How single substitutions reshape a small helical binder for the delta subunit of ATP synthase

The target is ATP synthase subunit delta from a Chloroflexota bacterium, possibly only one domain of it. In the intact enzyme, this subunit helps hold the catalytic head to the membrane-embedded part.

Target sequence: MDGWRTAAQACRGVPRRAEQEGELVDRPLGAARRYASALLSAVSDATAAASLSSELDRLAAVVSTPGARLLLDDPRATVPSRVAALTSAAGGTITPRVTALLTMLARRRHLIDVPAIADAVREALDLRNGITAARVSSALDLGEGERTSIEAHAQTIAGGAVRVAYTVDESLIGGVTLRVGDRLVDGSVKGRLARMREQILSAAG

The site lies mostly on helices. One stretch runs from W4 to V14, another from G30 to S44, and a third from T95 to R108, with R128 nearby. Two features stand out: many arginines (R34, R97, R107, R108, R128), which carry positive charge, and many small residues (A8, A31, S37, A38, S41, A42, A100), which leave little side chain to grip. The binder is a 71-residue minibinder with a loop at its start, followed by two helices.

Starting binder sequence: GFDFDEEYDESEEDLKEMYRTAREMILELLEEAGETEDPEVLEEIREMLEFLLILFKNVTKALIKKAEANQ

Every structure and outcome here was computed, not measured: each effect came from comparing how a structure prediction model rated the interfaces. Whether any of these designs binds in reality is unknown. The model could not place the starting binder on the target with confidence, so the first contacts are uncertain. Each variant was compared with the current lead, meaning the best design up to that moment.

The first variant carried F4→Y, in the binder's opening loop. Binding to the target was predicted to go down, so the starting design remained the current lead. The substitution kept the aromatic ring and added a polar hydroxyl group. Neither version was placed reliably, so there were no trustworthy contacts to explain the drop.

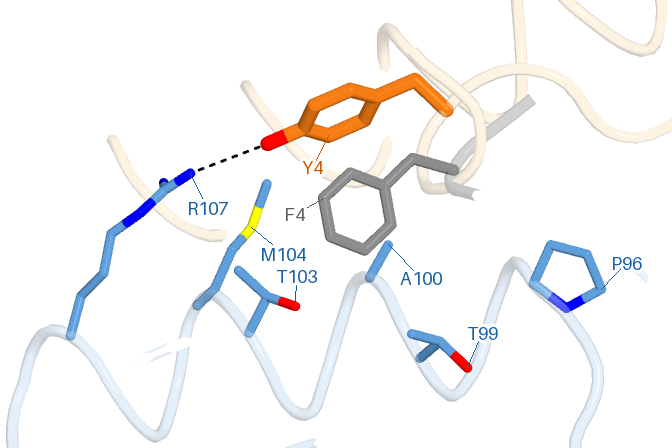
F4→Y in close-up, with the old side chain gray, the new one orange and target residues P96, T99, A100, T103, M104 and R107 blue. Here and below, any dashes link polar atoms that lie close in one sampled model; the text follows the consensus of the predictions, so the two can differ.

Next came E6→V/E17→Q, one substitution in the loop and one on the first helix. Here's what the pair did to this binder: it lowered predicted affinity, and the current lead was kept. Both substitutions removed a negative charge, which could matter beside a target so rich in arginine. With no reliable pose before or after, that remained a guess, and the two effects could not be separated.

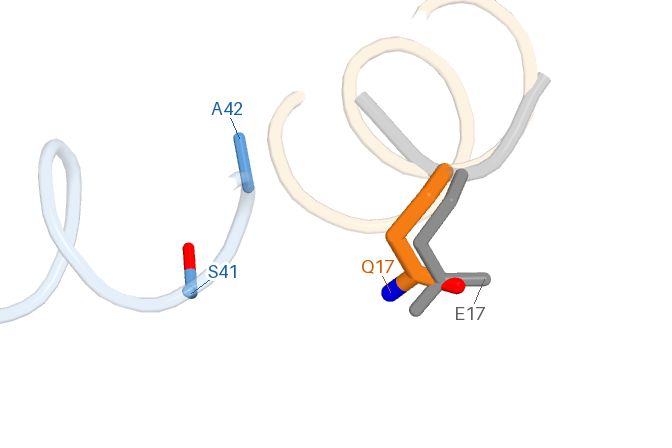
E17→Q in close-up, with target residues S41 and A42 and the old binder laid onto the new pose.

The following variant combined T21→K on the first helix with E47→D on the second. The interaction between the target and this variant was predicted to benefit, and it became the current lead. The binder now had a usable pose, in which K21 lay against the target's S41 and D47 touched R108 and formed a salt bridge with it. Opposite charges make the D47 contact a sensible one, but the old contacts were unknown, and either substitution could have supplied the gain.

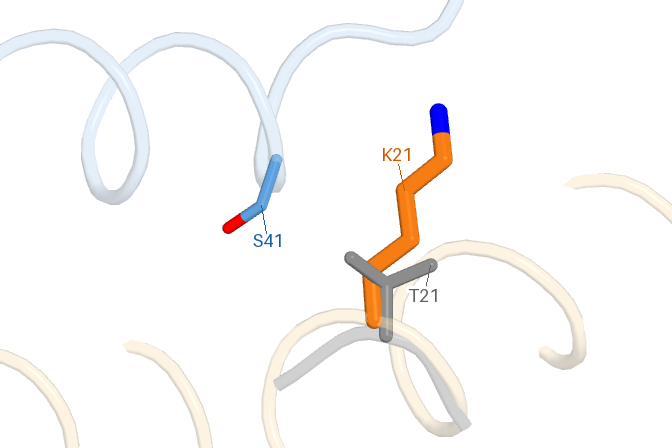
T21→K in close-up beside target residue S41, with the old binder laid onto the new pose.

L52→F was then made on the second helix. If you made this change, binding to the target was predicted to go down, and the variant was set aside. L52 had rested against the target's A38, whereas the model gave no dependable position for F52. The larger, rigid ring may have been harder to accommodate there than leucine.

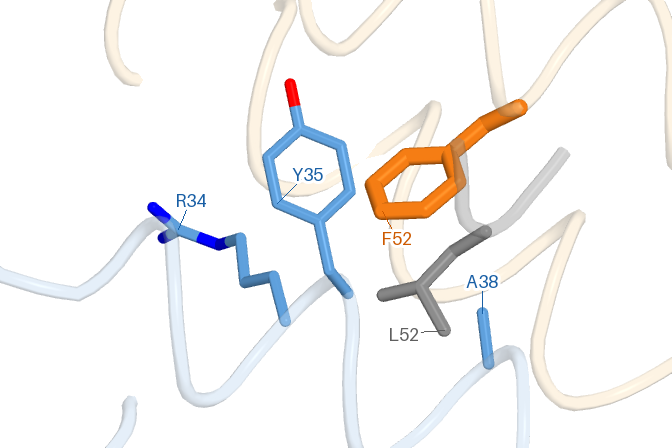
L52→F in close-up, with target residues R34, Y35 and A38.

D5→E/P39→E changed the loop and the start of the second helix together. Here's what that did to this binder: predicted affinity fell, and the current lead stood. D5 had made only marginal contact with the target's P96, and P39 had no lasting contact at all. The variant lost its reliable pose, and the earlier contacts were too slight to explain why.

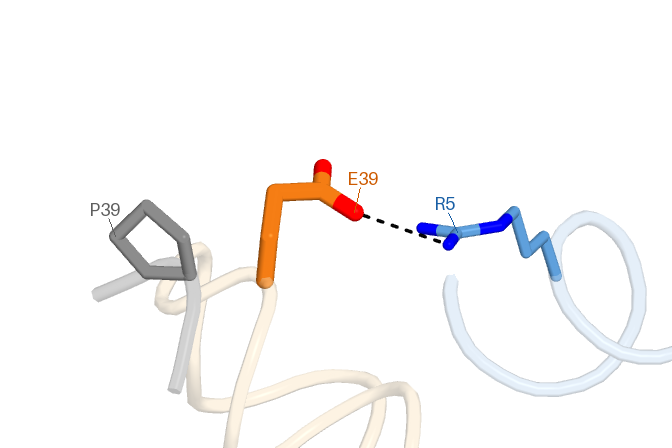
P39→E in close-up, with target residue R5.

E32→R, near the end of the first helix, came next. The interaction between the target and the variant was predicted to suffer, so E32 was retained. This glutamate had lain against the target's R16 and formed salt bridges with both R16 and R34. Arginine reversed the charge, and repulsion from those two target arginines probably contributed to the loss of a dependable pose.

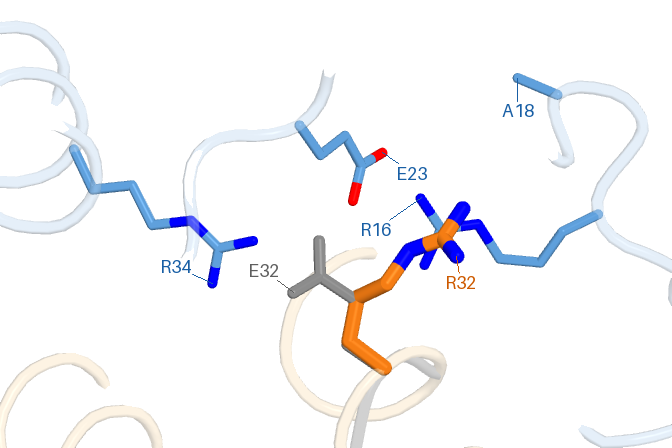
E32→R in close-up, with target residues R16, A18, E23 and R34 and the variant laid onto the earlier design's pose.

L30→M/E31→Y altered two neighbors on the first helix. With both in place, binding to the target was predicted to go down, and neither was carried forward. L30 had been in contact with the target's W4 and A8, and E31 had grazed V14. Neither replacement held a stable contact. Losing the nonpolar contact at position 30 may have hurt, although the variant did not isolate it from the change at 31.

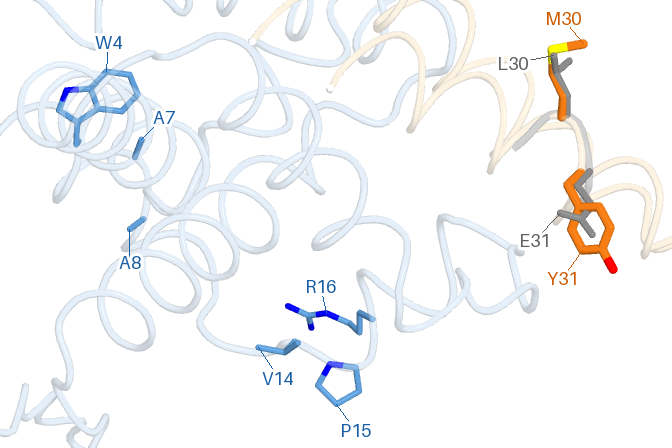
E31→Y and L30→M in close-up, with target residues W4, A7, A8, V14, P15 and R16.

A22→L was tried alone on the first helix. Here's what it did to this binder: it raised predicted affinity by a large margin, and the variant became the current lead. A22 had held no stable contact with the target, whereas L22 reached S41. The larger nonpolar side chain probably buried more surface there, though the whole pose shifted too, so the gain may not have come from this contact alone.

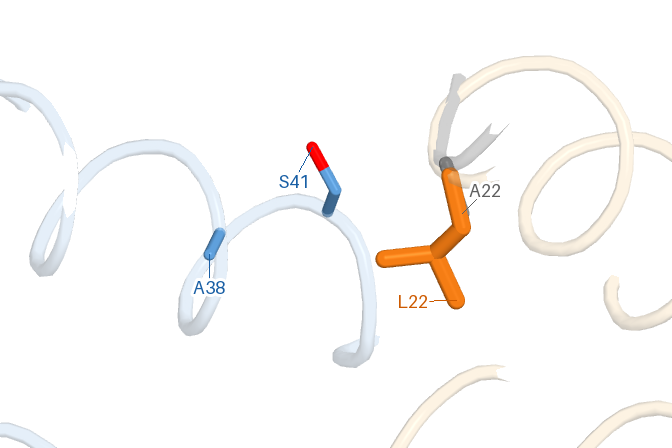
A22→L in close-up, with target residues A38 and S41.

E6→K/R46→Q paired a loop position with one on the second helix. The interaction between the target and the variant was predicted to suffer badly, and the current lead was kept. E6 had touched P96, hydrogen-bonded to the backbone of R97 and formed a salt bridge with that arginine; K6 held none of this. R46 had no stable contact before or after. E7 picked up contacts with P96 and the R97 backbone, but F4 moved off T99, A100 and T103 onto P96. Placing a positive charge near R97 is a plausible cause, though the two substitutions were not separated.

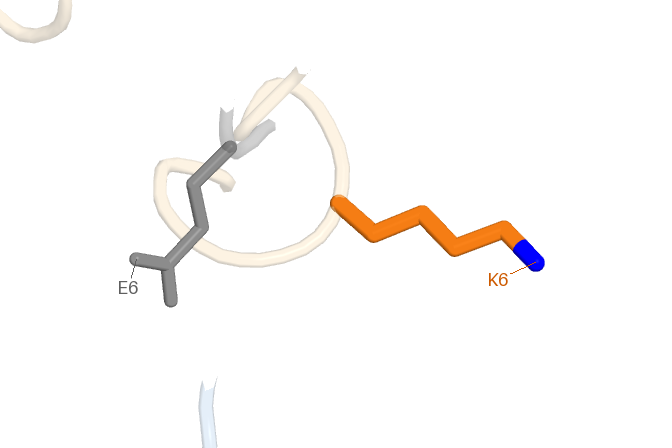
E6→K in close-up, with the old binder laid onto the new pose and no target residue close enough to be drawn.

D47→E restored the starting residue at this position on the second helix, now in the improved background. Binding to the target was predicted to go down, so D47 stayed. Both acids touched R108 and formed a salt bridge with it, so those contacts do not account for the result. The pose shifted, bringing the binder's K21 near the target's R128. That pairing of like charges may have cost something.

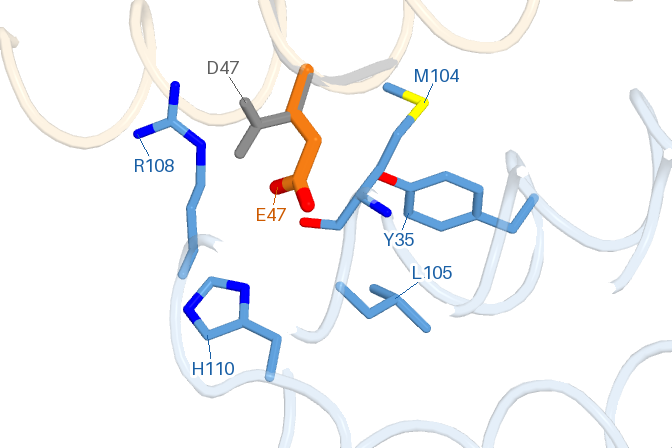
D47→E in close-up, with target residues Y35, M104, L105, R108 and H110 and the old binder laid onto the new pose.

R46→K/E50→M placed two substitutions on the second helix. Here's what they did to this binder: they left predicted affinity about the same, and the current lead was not replaced. Position 46 had no stable contact with either residue. E50 had touched M104 and formed a salt bridge with R107; M50 touched both residues but had no charge to offer. Nonpolar contact may have made up for the lost salt bridge, in a pose that also shifted.

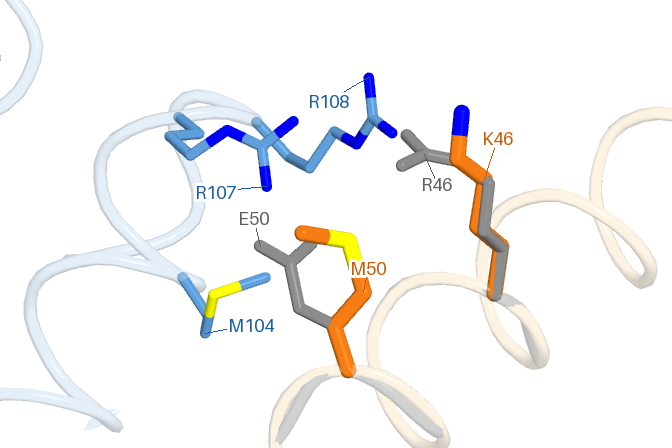
E50→M and R46→K in close-up, with target residues M104, R107 and R108 and the old binder laid onto the new pose.

D5→N/K21→G changed the loop and the first helix. The interaction between the target and the variant was predicted to suffer severely, and both original residues were kept. D5 had only brushed P96, while K21 had lain against S41. Glycine has no side chain with which to keep that contact, and it also tends to loosen helices, which may be why the dependable pose disappeared. The part played by D5→N is unknown.

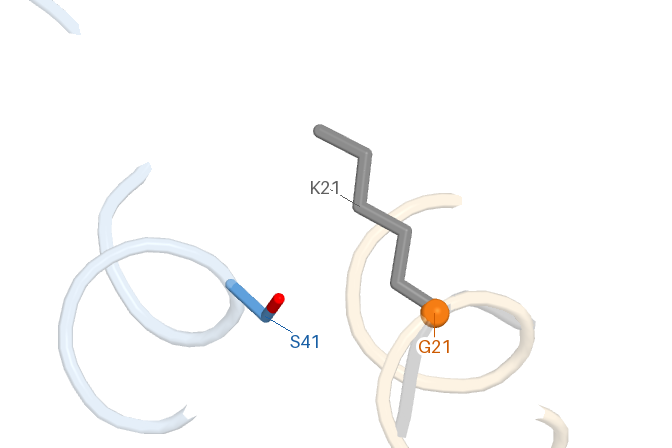
K21→G in close-up beside target residue S41, with the variant laid onto the earlier design's pose.

M25→Q/M48→L changed one residue on each helix. With both in place, binding to the target was predicted to go up, and the variant became the current lead. M25 had rested on S37 and A38. Q25 still touched S37, and added hydrogen bonds to S37, S41 and the backbone of A38. L48 kept the contacts that M48 had made with R34 and Y35. A polar side chain suits the two serines, which may explain the gain, but the pose shifted and the pair was not split.

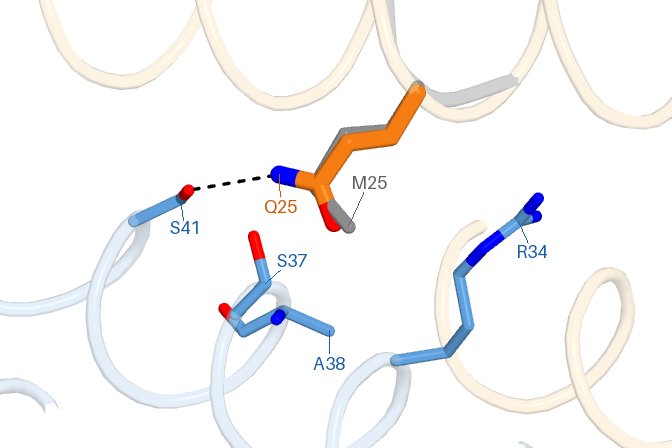
M25→Q in close-up, with target residues R34, S37, A38 and S41 and the old binder laid onto the new pose.

G1→D/D47→E joined the first residue of the loop to position 47. Here's what the pair did to this binder: it lowered predicted affinity, and neither substitution was adopted. D1 gained a salt bridge with R107, and the binder's E10 gained a hydrogen bond to S44. E47 still touched R108 but no longer formed the salt bridge that D47 had made. Losing that charge pairing may have outweighed the gains.

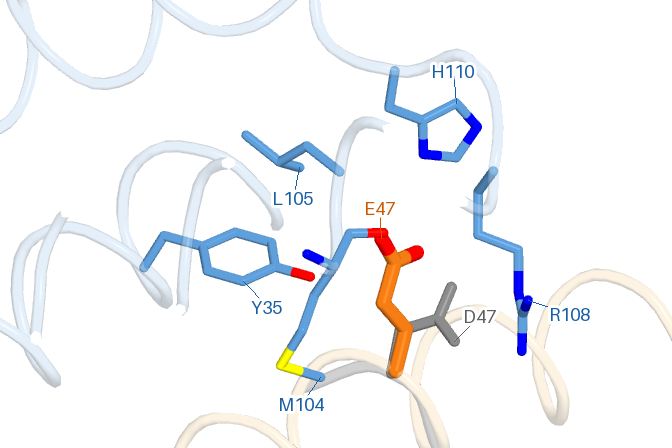
D47→E in close-up in the variant that also carried G1→D, with target residues Y35, M104, L105, R108 and H110.

E24→K/V41→E changed a residue on each helix, neither in stable contact with the target. The interaction between the target and the variant was predicted to be essentially unaffected, so the current lead stayed. E41 came just within reach of R27, and the binder's E44 gained a salt bridge with that arginine. Meanwhile F2 lost its contact with T103, and Q25 no longer lay against S37. These gains and losses may have roughly cancelled.

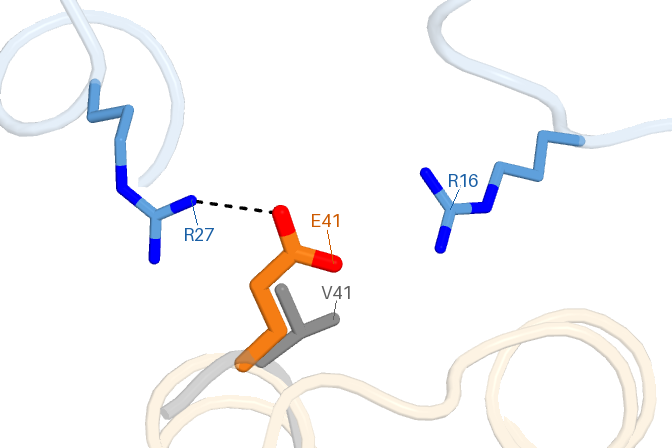
V41→E in close-up, with target residues R16 and R27 and the old binder laid onto the new pose.

D47→E was then made by itself in the current lead. Binding to the target was predicted to go down, and aspartate was kept. E47 retained both the contact and the salt bridge with R108, and E10 gained a hydrogen bond to S44. F4, however, lost its contact with T99 as the pose shifted. The contacts at position 47 do not explain the drop; the extra length of glutamate may have disturbed the fit elsewhere.

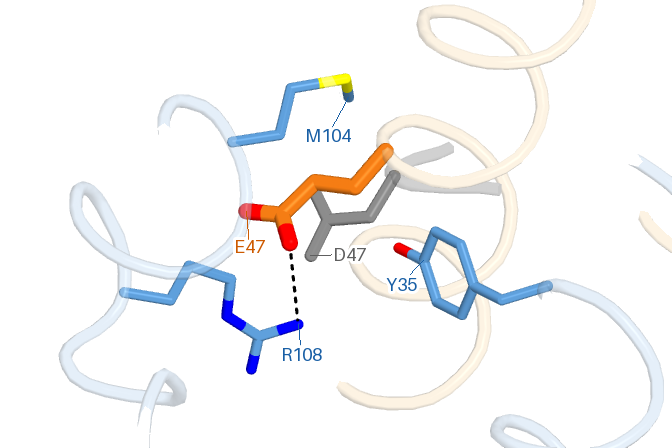
D47→E in close-up as a single substitution, with target residues Y35, M104 and R108.

E6→L tested the loop glutamate alone. Here's what it did to this binder: it lowered predicted affinity, and E6 was retained. L6 still touched P96 and R97, but the salt bridge with R97 and the hydrogen bond to its backbone were gone. Leucine cannot supply a charge for the arginine, a likely reason for the decline. The pose also shifted, costing Y8 its contact with R97 and I54 its contact with A100.

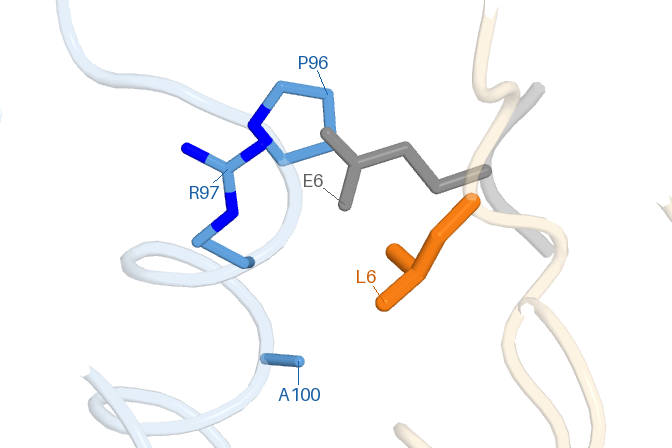
E6→L in close-up, with target residues P96, R97 and A100 and the old binder laid onto the new pose.

The best design overall was therefore the variant that introduced M25→Q/M48→L, which also carried T21→K, E47→D and A22→L. It was predicted to bind far better than the starting design, and its modelled interface was a confident one.

Final binder sequence: GFDFDEEYDESEEDLKEMYRKLREQILELLEEAGETEDPEVLEEIRDLLEFLLILFKNVTKALIKKAEANQ

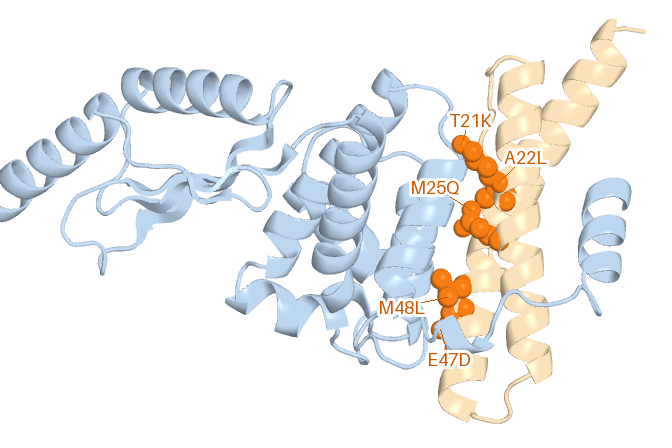
The whole final complex, with the target pale blue, the binder pale orange and the side chains that differ from the start shown as orange spheres.

What does this target want from a binder? First, the predictions favor negative charge placed opposite its arginines. In the final model, E6 pairs with R97, E32 with R34, D47 with R108 and E50 with R107. Position 6 has the broadest support: leucine alone lowered predicted binding, as did valine and lysine in paired variants. At 32, arginine should be avoided. At 47, aspartate is favored over glutamate, even though glutamate often kept the same salt bridge. Position 50 is more tolerant, since methionine, tested alongside R46→K, left the prediction about level.

Second, the predictions favor side chains matched to the small residues on the helix from G30 to A42. Leucine at 22, against S41, has the clearest support, having been tested alone. Leucine at 52, against A38, is favored over phenylalanine. Glutamine at 25 suits S37 and S41, though it arrived together with L48. Lysine at 21 also touches S41, but its own contribution remains uncertain, and it sits near the like charge of R128. Glycine there is best avoided, with the caution that its one trial also changed D5.

Third, nonpolar and aromatic residues complete the surface. F2 and F4 meet the stretch from T99 to R107, while F51 spans Y35, A38, L39, A100, L101 and M104. F2 and F51 were never varied, so their importance is inferred from contacts alone. Tyrosine at 4 was predicted to be worse, but in a background without a reliable pose. Overall, the predictions favor keeping the acids that face arginines, fitting side chains to the small residues, and checking every substitution for shifts in the pose as well as for its own contacts.